User: The target is FeS cluster biogenesis domain-containing protein, and the binder is an antibody Fv, each chain numbered sequentially from its first residue.
Target: MVKMTIEADALNLLEKRGYSKFPLLLIVDGGGGDYSIEGGSCSLGADYSIIALDTRQTDSRYPIEIQTNTDLKIYTSDYDLAFLGDNLVLYIKDTTLHLRNDGGLLTGNVKLAKASDIAEAAKRGQLYDKNC
Starting heavy and light chains: VH: DVQLQESGPSLVKPSQTLSLTCSVTGDSMTKYSYSWIRKFPGNRLEYMGYVDPRGDAVYNPSLKSRISITRDTSKNQYYLDLNSVTTEDTATYYCANRMVAYWGQGTLVTVSA VL: DIVLTQSPATLSVTPGNSVSLSCRASQSVSKFLHWYQQKSHESPRLLIKAANQLASGIPSRFSGSGSGTDFTLSINSVETEDFGMYFCQQLLRRTVTFGGGTKLEIK

Co-folded model of the target and the binder:
């Protein structure tokens, strides 16, 4: 069971930016795939993203629910789970969104994006990057 | 408690299809991806590919023309078919999850006339 | 394709001494690299996740470091139970690749 504590300031940020209406994905973006915001580079430094879906329907490629202390519905995949670890904490520090686990800091800049915005940008994406 | 167990023939003739089954217990194929890995004589490991929670497979490009990985979620089993084998396909075949945290015990498959 | 090159191929060590094993990737894999140990007649065992995170149940004498293309597995004060094969594995791409392995042996 994957668990994440979302601290109040992080929750407020997500709600203010419109990330509370639809299911969320927590992913590791190494390039490629439908929710990549790295612009199709498979070799660049990967980072963690929270993606807001554009409907209440979940994505069957991300079937693993992350249990949180909030009403947010957050999902991930077994691929992404390999890089998340135990007892996640999503929190604000130095005005940016941070993610850590029991092993320490995962990232000091969790990326936020909406699936619809990614889909619009992806219409101009590079084909070789989608096959990573 | 997740367990993976390979089954299938230990001897296959050249040019035939190598077919193996992995039985999965303690886990769901609708949530997790499962893979095939082989270890050659000399200890080299090769990741062959995986099947994802939707039933879609991803293959190592070096094998793409002759490999198929499929599953049957009602039996909680997934399968390897490797076509047109040669003696160079002699290896210990492991089933594992996609991210290779759990491994089966492995089964030696010898390709010999 | 990402090639992982491990060195040395064989490393002889007296128990009680410390060692470092190298894994080099042909292109950046960020921190998405695992380390495994495989003893004779056993399945591989995960040691280090994501370059530097100790896996559950692994002794603290094991540690990992690196990012991008150069990674190191360190074993402080090697014990007799530590001898065997060590593999690195990249996880950034959709298809996983393994390094060629390092054999750690008693000397």
No molecule here has been made or tested; the structures and the binding effects alike are computed predictions. First candidate: isoleucine in place of heavy Tyr32, together with phenylalanine in place of light Gln27. Is this pair an upgrade over the parent for binding?

Advisor: Heavy Tyr32, in the first heavy CDR, lies against target Ile64 and Asp78. Light Gln27, in the first light CDR, has no steady contact with the target. No, the pair is a predicted downgrade, and the starting design remains the parent. The model does not place either new side chain reliably, so there are no new contacts to read. Isoleucine lacks tyrosine's ring and hydroxyl, which may matter beside Asp78, but the two mutations came together and the blame can't be divided.

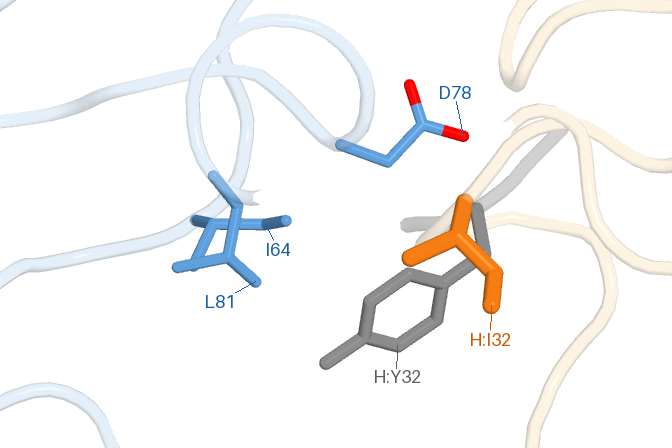
Isoleucine in place of heavy Tyr32, laid onto the parent's pose, with the old side chain in gray, the new one in orange and target Ile64, Asp78 and Leu81 in blue. Each close-up shows one of several predicted models, with close polar atoms joined by dashes; only those that persist from model to model count as bonds in the text.

User: Next, phenylalanine in place of light Leu33. Should it be considered a gain-of-binding variant?

Advisor: Leu33 sits in the first light CDR without a steady target contact of its own. Yes, it is predicted to gain binding, and it becomes the parent. Phe33 itself only grazes target Phe83. The clearer changes are next door: light Phe32 now also meets target Tyr79, and light His34 reaches Phe83. Perhaps the larger aromatic ring helps its neighbors settle against the target.

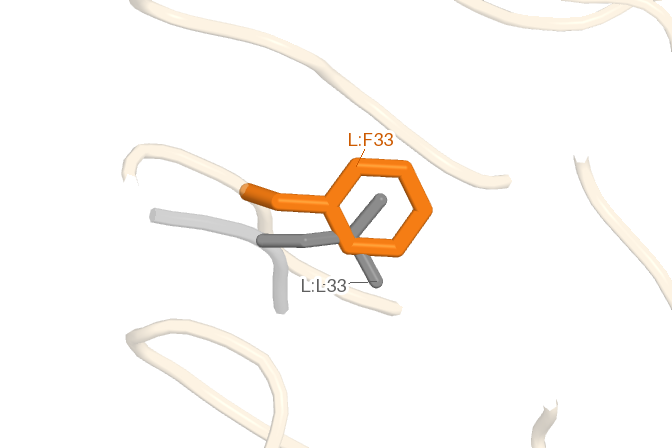
Phenylalanine in place of light Leu33, with no target residue close enough to be drawn.

User: Can you tell me whether glycine in place of light Leu91 improves or worsens binding to the target?

Advisor: Leu91 is in the third light CDR. Its backbone hydrogen-bonds to target Tyr79, and its side chain nestles against Tyr79 and Phe83. The mutation worsens predicted binding, by a large margin, so the parent stays. The variant's pose is too uncertain to give contacts. The likely cost is the greasy side chain itself, since glycine has nothing to offer two aromatic residues.

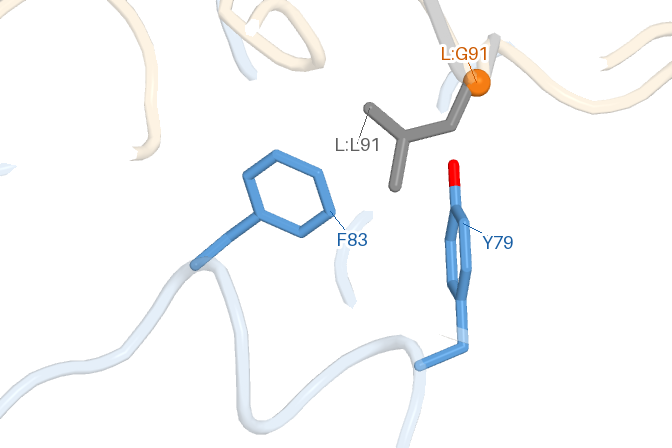
Glycine in place of light Leu91, laid onto the parent's pose near target Tyr79 and Phe83.

User: Is lysine in place of heavy Arg54 an upgrade over the parent?

Advisor: Arg54, in the second heavy CDR, lies along target Ser60 and Arg61, which puts two positive charges close together. No, it's a sideways move by prediction, and the parent is kept. Lys54 still touches Arg61. Lysine is also positively charged, so the awkward pairing probably persists.

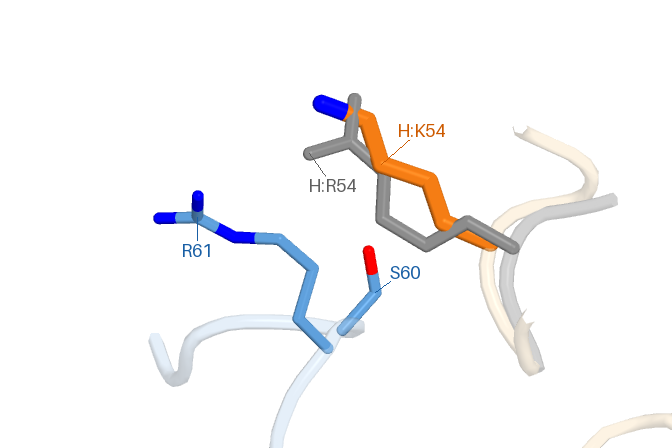
Lysine in place of heavy Arg54, beside target Ser60 and Arg61.

User: Back in the third light CDR, should arginine in place of Leu91 be considered a gain-of-binding variant?

Advisor: The parent still has Leu91 there, with its backbone hydrogen bond to target Tyr79 and its side chain against Tyr79 and Phe83. No, it is predicted to lose binding, and heavily; the parent is unchanged. Again the model offers no trustworthy placement. A long, charged side chain is probably a poor substitute for leucine among aromatic residues.

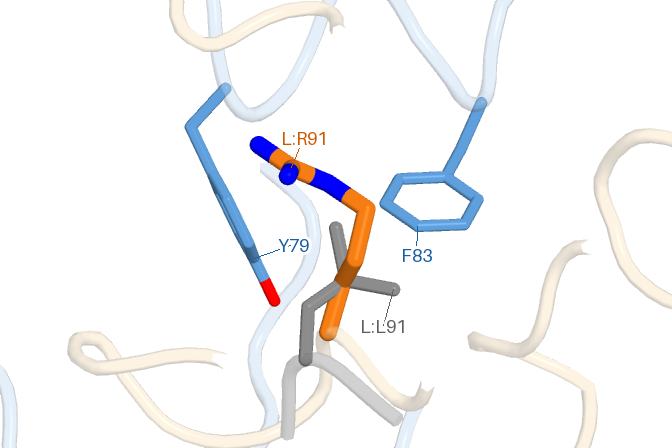
Arginine in place of light Leu91, near target Tyr79 and Phe83.

User: Now a triple candidate: asparagine in place of heavy Thr30, lysine in place of heavy Ser33, and leucine in place of light Ser28. Does it improve or worsen binding?

Advisor: All three sit in first CDRs. Heavy Ser33 makes hydrogen bonds to target Asp78 through both its backbone and its side chain. Heavy Thr30 just brushes target Pro63, and light Ser28 just brushes target Ser43. The trio worsens predicted binding by a wide margin, and the parent stands. None of the new residues is placed with confidence. A lysine near Asp78 might look attractive on charge alone, so the contacts don't explain the loss, nor show which mutation causes it.

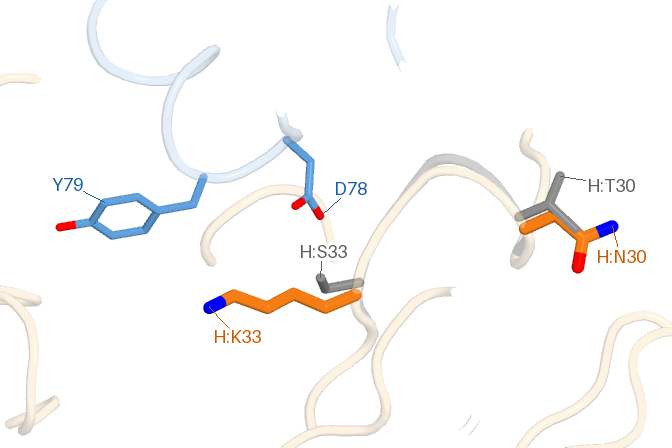
Lysine in place of heavy Ser33 and asparagine in place of heavy Thr30, laid onto the parent's pose near target Asp78 and Tyr79.

User: Take alanine in place of heavy Met99 with lysine in place of light Ser30. Is that an upgrade?

Advisor: Met99, in the third heavy CDR, leans on target Asp78, Tyr79 and Ala82. Light Ser30, in the first light CDR, hydrogen-bonds through its side chain to the backbone of target Gly45 and Ala46. Yes, the pair is a predicted upgrade and becomes the parent. Ala99 keeps only a light touch on Asp78 and Ala82. Lys30 forms salt bridges with target Glu38 and Asp47 and lies against Ser41 and Gly45, while light Lys31 now meets Gly45 too. The opposite charges offer a plausible reason, though the pair was never separated.

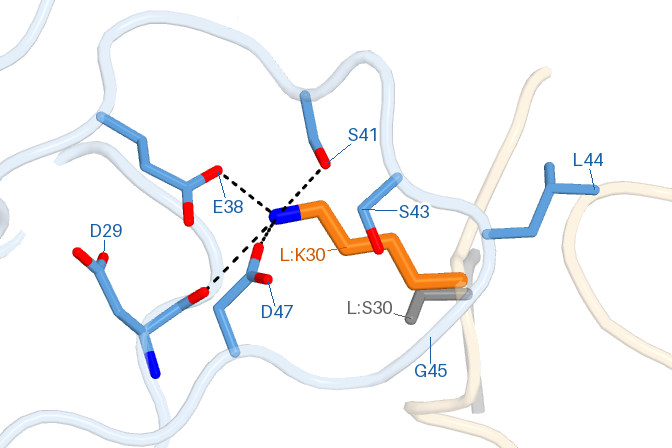
Lysine in place of light Ser30, among target Asp29, Glu38, Ser41, Ser43, Leu44, Gly45 and Asp47.

User: Another triple: glycine in place of heavy Arg54, isoleucine in place of light Lys31, and lysine in place of light Arg94. Should it be considered a gain-of-binding variant?

Advisor: Heavy Arg54 still sits by target Ser60 and Arg61, like charge near like charge. Light Lys31 rests on target Gly45, and light Arg94, in the third light CDR, has no steady target contact. Yes, the trio is predicted to gain binding, and all three mutations carry forward. Gly54 merely skims Ser60 and Arg61, while heavy Pro53 now covers Arg61. Ile31 sits on target Ala46, and light Lys30 hydrogen-bonds to the backbone of Gly30. Lys94 still touches nothing steadily, and heavy Tyr32 gives up Ile64. Removing the positive charge near Arg61 may help, but no single mutation can claim the gain.

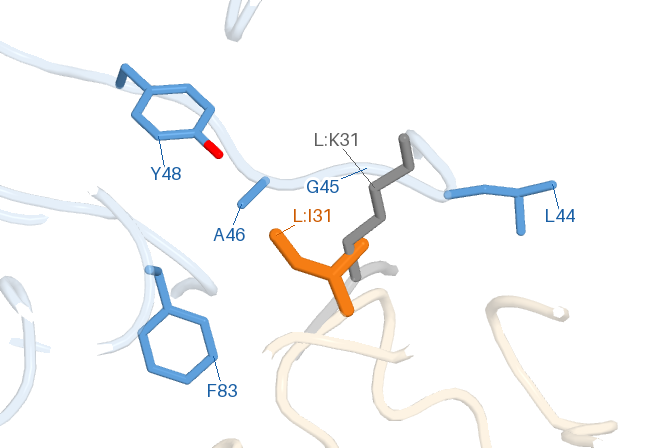
Isoleucine in place of light Lys31, near target Leu44, Gly45, Ala46, Tyr48 and Phe83.

User: Does tyrosine in place of heavy Arg98 improve or worsen binding?

Advisor: Arg98, in the third heavy CDR, lies against target Tyr79 in the current parent. Neither; predicted binding looks neutral, and the parent keeps its arginine. Tyr98 covers the same Tyr79, and light Lys30 picks up a salt bridge with target Glu38. Either side chain can apparently fill this role.

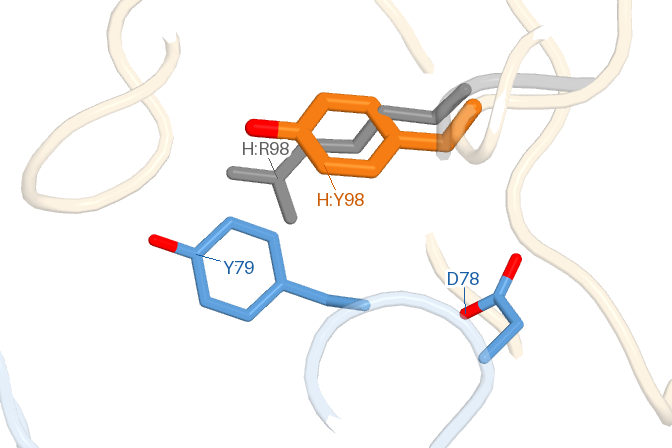
Tyrosine in place of heavy Arg98, beside target Asp78 and Tyr79.

User: Consider aspartate in place of heavy Ser33, arginine in place of heavy Pro53, and isoleucine in place of light Phe32, all at once. An upgrade?

Advisor: Heavy Ser33 hydrogen-bonds to target Asp78 through its backbone. Heavy Pro53 sits on target Arg61 and Pro63. Light Phe32 touches target Val28, Gly30, Ala46, Tyr79 and Phe83. No, it's a severe downgrade by prediction, and the parent remains. The model finds no dependable position for the new residues. Both heavy-chain mutations bring a charge toward a target residue of the same sign, which could well hurt, but the three effects can't be separated.

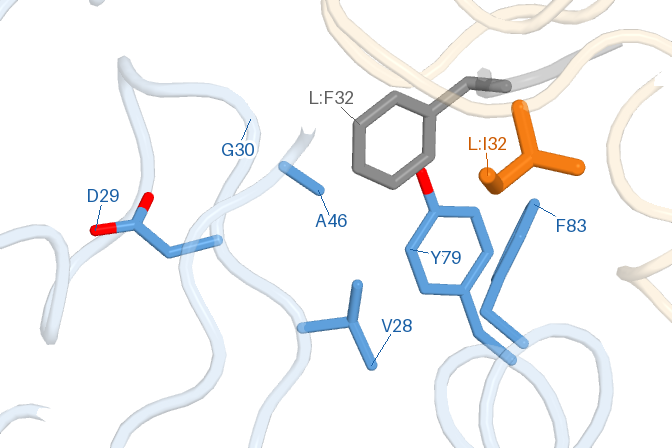
Isoleucine in place of light Phe32, laid onto the parent's pose near target Val28, Asp29, Gly30, Ala46, Tyr79 and Phe83.

User: Should glycine in place of heavy Val100 be considered a gain-of-binding variant?

Advisor: Val100, in the third heavy CDR, has no steady contact with the target. Yes, it is predicted to gain binding, and it joins the parent. Gly100 makes no steady contact either, and light Lys30 even loses its hydrogen bond to the backbone of target Gly30. The contacts don't explain this gain.

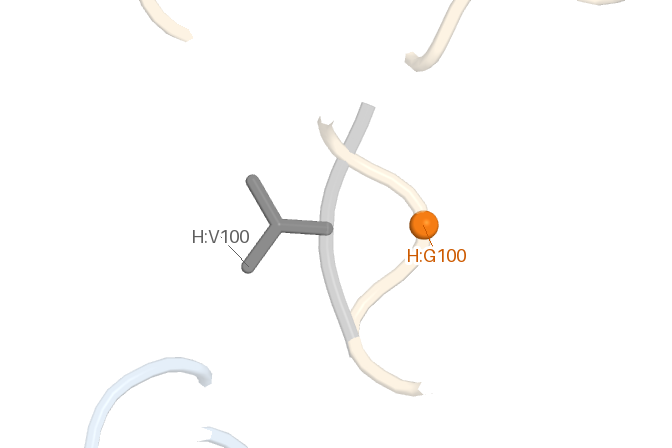
Glycine in place of heavy Val100, with no target residue close enough to be drawn.

User: What about tyrosine in place of light Leu91: does it improve or worsen binding?

Advisor: Leu91 continues to pair its backbone with target Tyr79 and its side chain with Tyr79 and Phe83. The mutation worsens predicted binding, again by a lot, and the parent holds. Tyr91 still touches both aromatic residues, but the backbone hydrogen bond is gone and light His34 no longer reaches Phe83. Light Lys30 does gain a salt bridge with target Glu38. Tyrosine's extra bulk probably disturbs a spot that leucine fits.

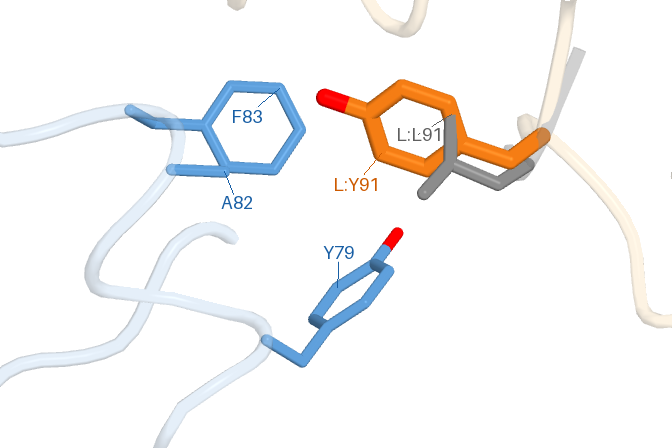
Tyrosine in place of light Leu91, near target Tyr79, Ala82 and Phe83.

User: Is arginine in place of light Lys94 an upgrade over the parent?

Advisor: Lys94 has no steady target contact. No, it's a sideways move by prediction, and the parent keeps lysine. Arg94 doesn't reach the target steadily either. Elsewhere, light Lys30 gains a salt bridge with target Glu38 and contact with Leu44, light Phe32 gains Asp29, and light Ile31 loses Phe83. Swapping one positive side chain for another away from the target would be expected to matter little.

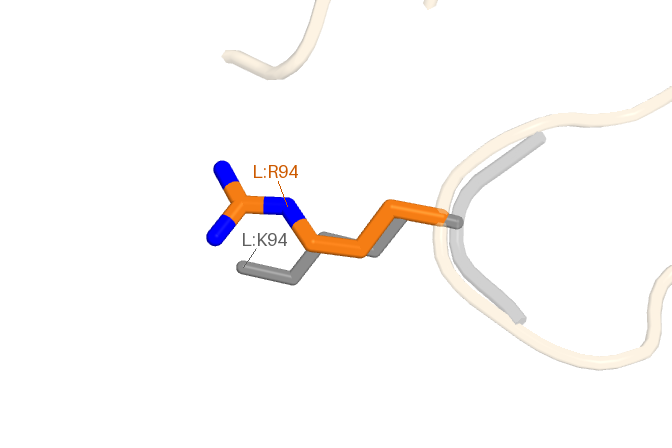
Arginine in place of light Lys94, with no target residue close enough to be drawn.

User: And tryptophan in place of heavy Tyr32: should that be considered a gain-of-binding variant?

Advisor: Tyr32 now rests on target Asp78 alone. No, it is predicted to lose binding, and the parent stays. Trp32 actually touches more, namely Ile64, Asp78 and Leu81, and heavy Ser33 adds a hydrogen bond to Asp78, while heavy Pro53 lets go of Arg61. The larger ring may crowd its surroundings, but the contact list alone doesn't account for the loss.

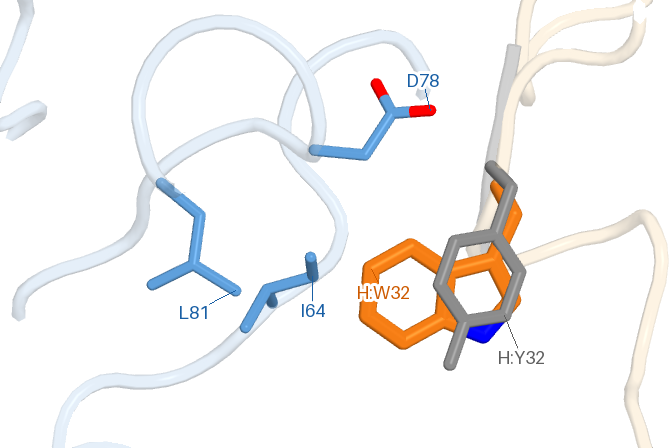
Tryptophan in place of heavy Tyr32, near target Ile64, Asp78 and Leu81.

User: Which design finishes as the best?

Advisor: The parent that took in glycine at heavy 100. It also carries Gly54 and Ala99 in the heavy chain, and Lys30, Ile31, Phe33 and Lys94 in the light chain. It is predicted to bind far better than the starting design.
Final heavy and light chains: VH: DVQLQESGPSLVKPSQTLSLTCSVTGDSMTKYSYSWIRKFPGNRLEYMGYVDPGGDAVYNPSLKSRISITRDTSKNQYYLDLNSVTTEDTATYYCANRAGAYWGQGTLVTVSA VL: DIVLTQSPATLSVTPGNSVSLSCRASQSVKIFFHWYQQKSHESPRLLIKAANQLASGIPSRFSGSGSGTDFTLSINSVETEDFGMYFCQQLLRKTVTFGGGTKLEIK

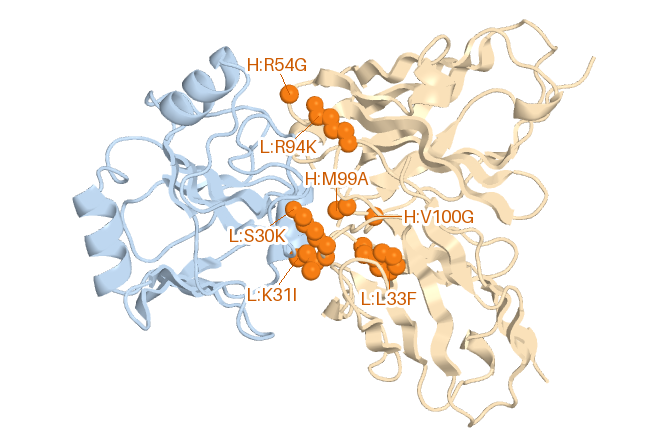
The whole final complex, target in pale blue and binder in pale orange, with the side chains that differ from the start shown as orange spheres.

User: So what does this target want from a binder?

Advisor: Above all, the predictions favor a greasy light-chain surface against target Tyr79 and Phe83. Leucine at light 91 is the firmest lesson: glycine, arginine and tyrosine each cost a great deal there. Light Phe32 spans Val28, Gly30, Ala46, Tyr79 and Phe83, and keeping it aromatic seems prudent, though its only replacement was tried alongside others. Phenylalanine at light 33 helps on its own.

Lysine at light 30 suits the acidic neighborhood of Glu38 and Asp47, and isoleucine at light 31 suits Ala46 and Phe83, but both arrived in groups, so their separate worth is unproven.

On the heavy chain, the predictions favor tyrosine at 32 over tryptophan, and serine at 33 beside Asp78, with the caution that its replacements were only tried in combinations. Position 98 accepts arginine or tyrosine against Tyr79. Pro53 covers Arg61 and Pro63. Near Arg61, lysine is no better than arginine at 54, while glycine came in with a winning trio. Glycine at 100 helps for reasons the contacts don't show.

What to avoid, then, is any change at light Leu91 like those tried and, more tentatively, acid facing Asp78 or added positive charge facing Arg61.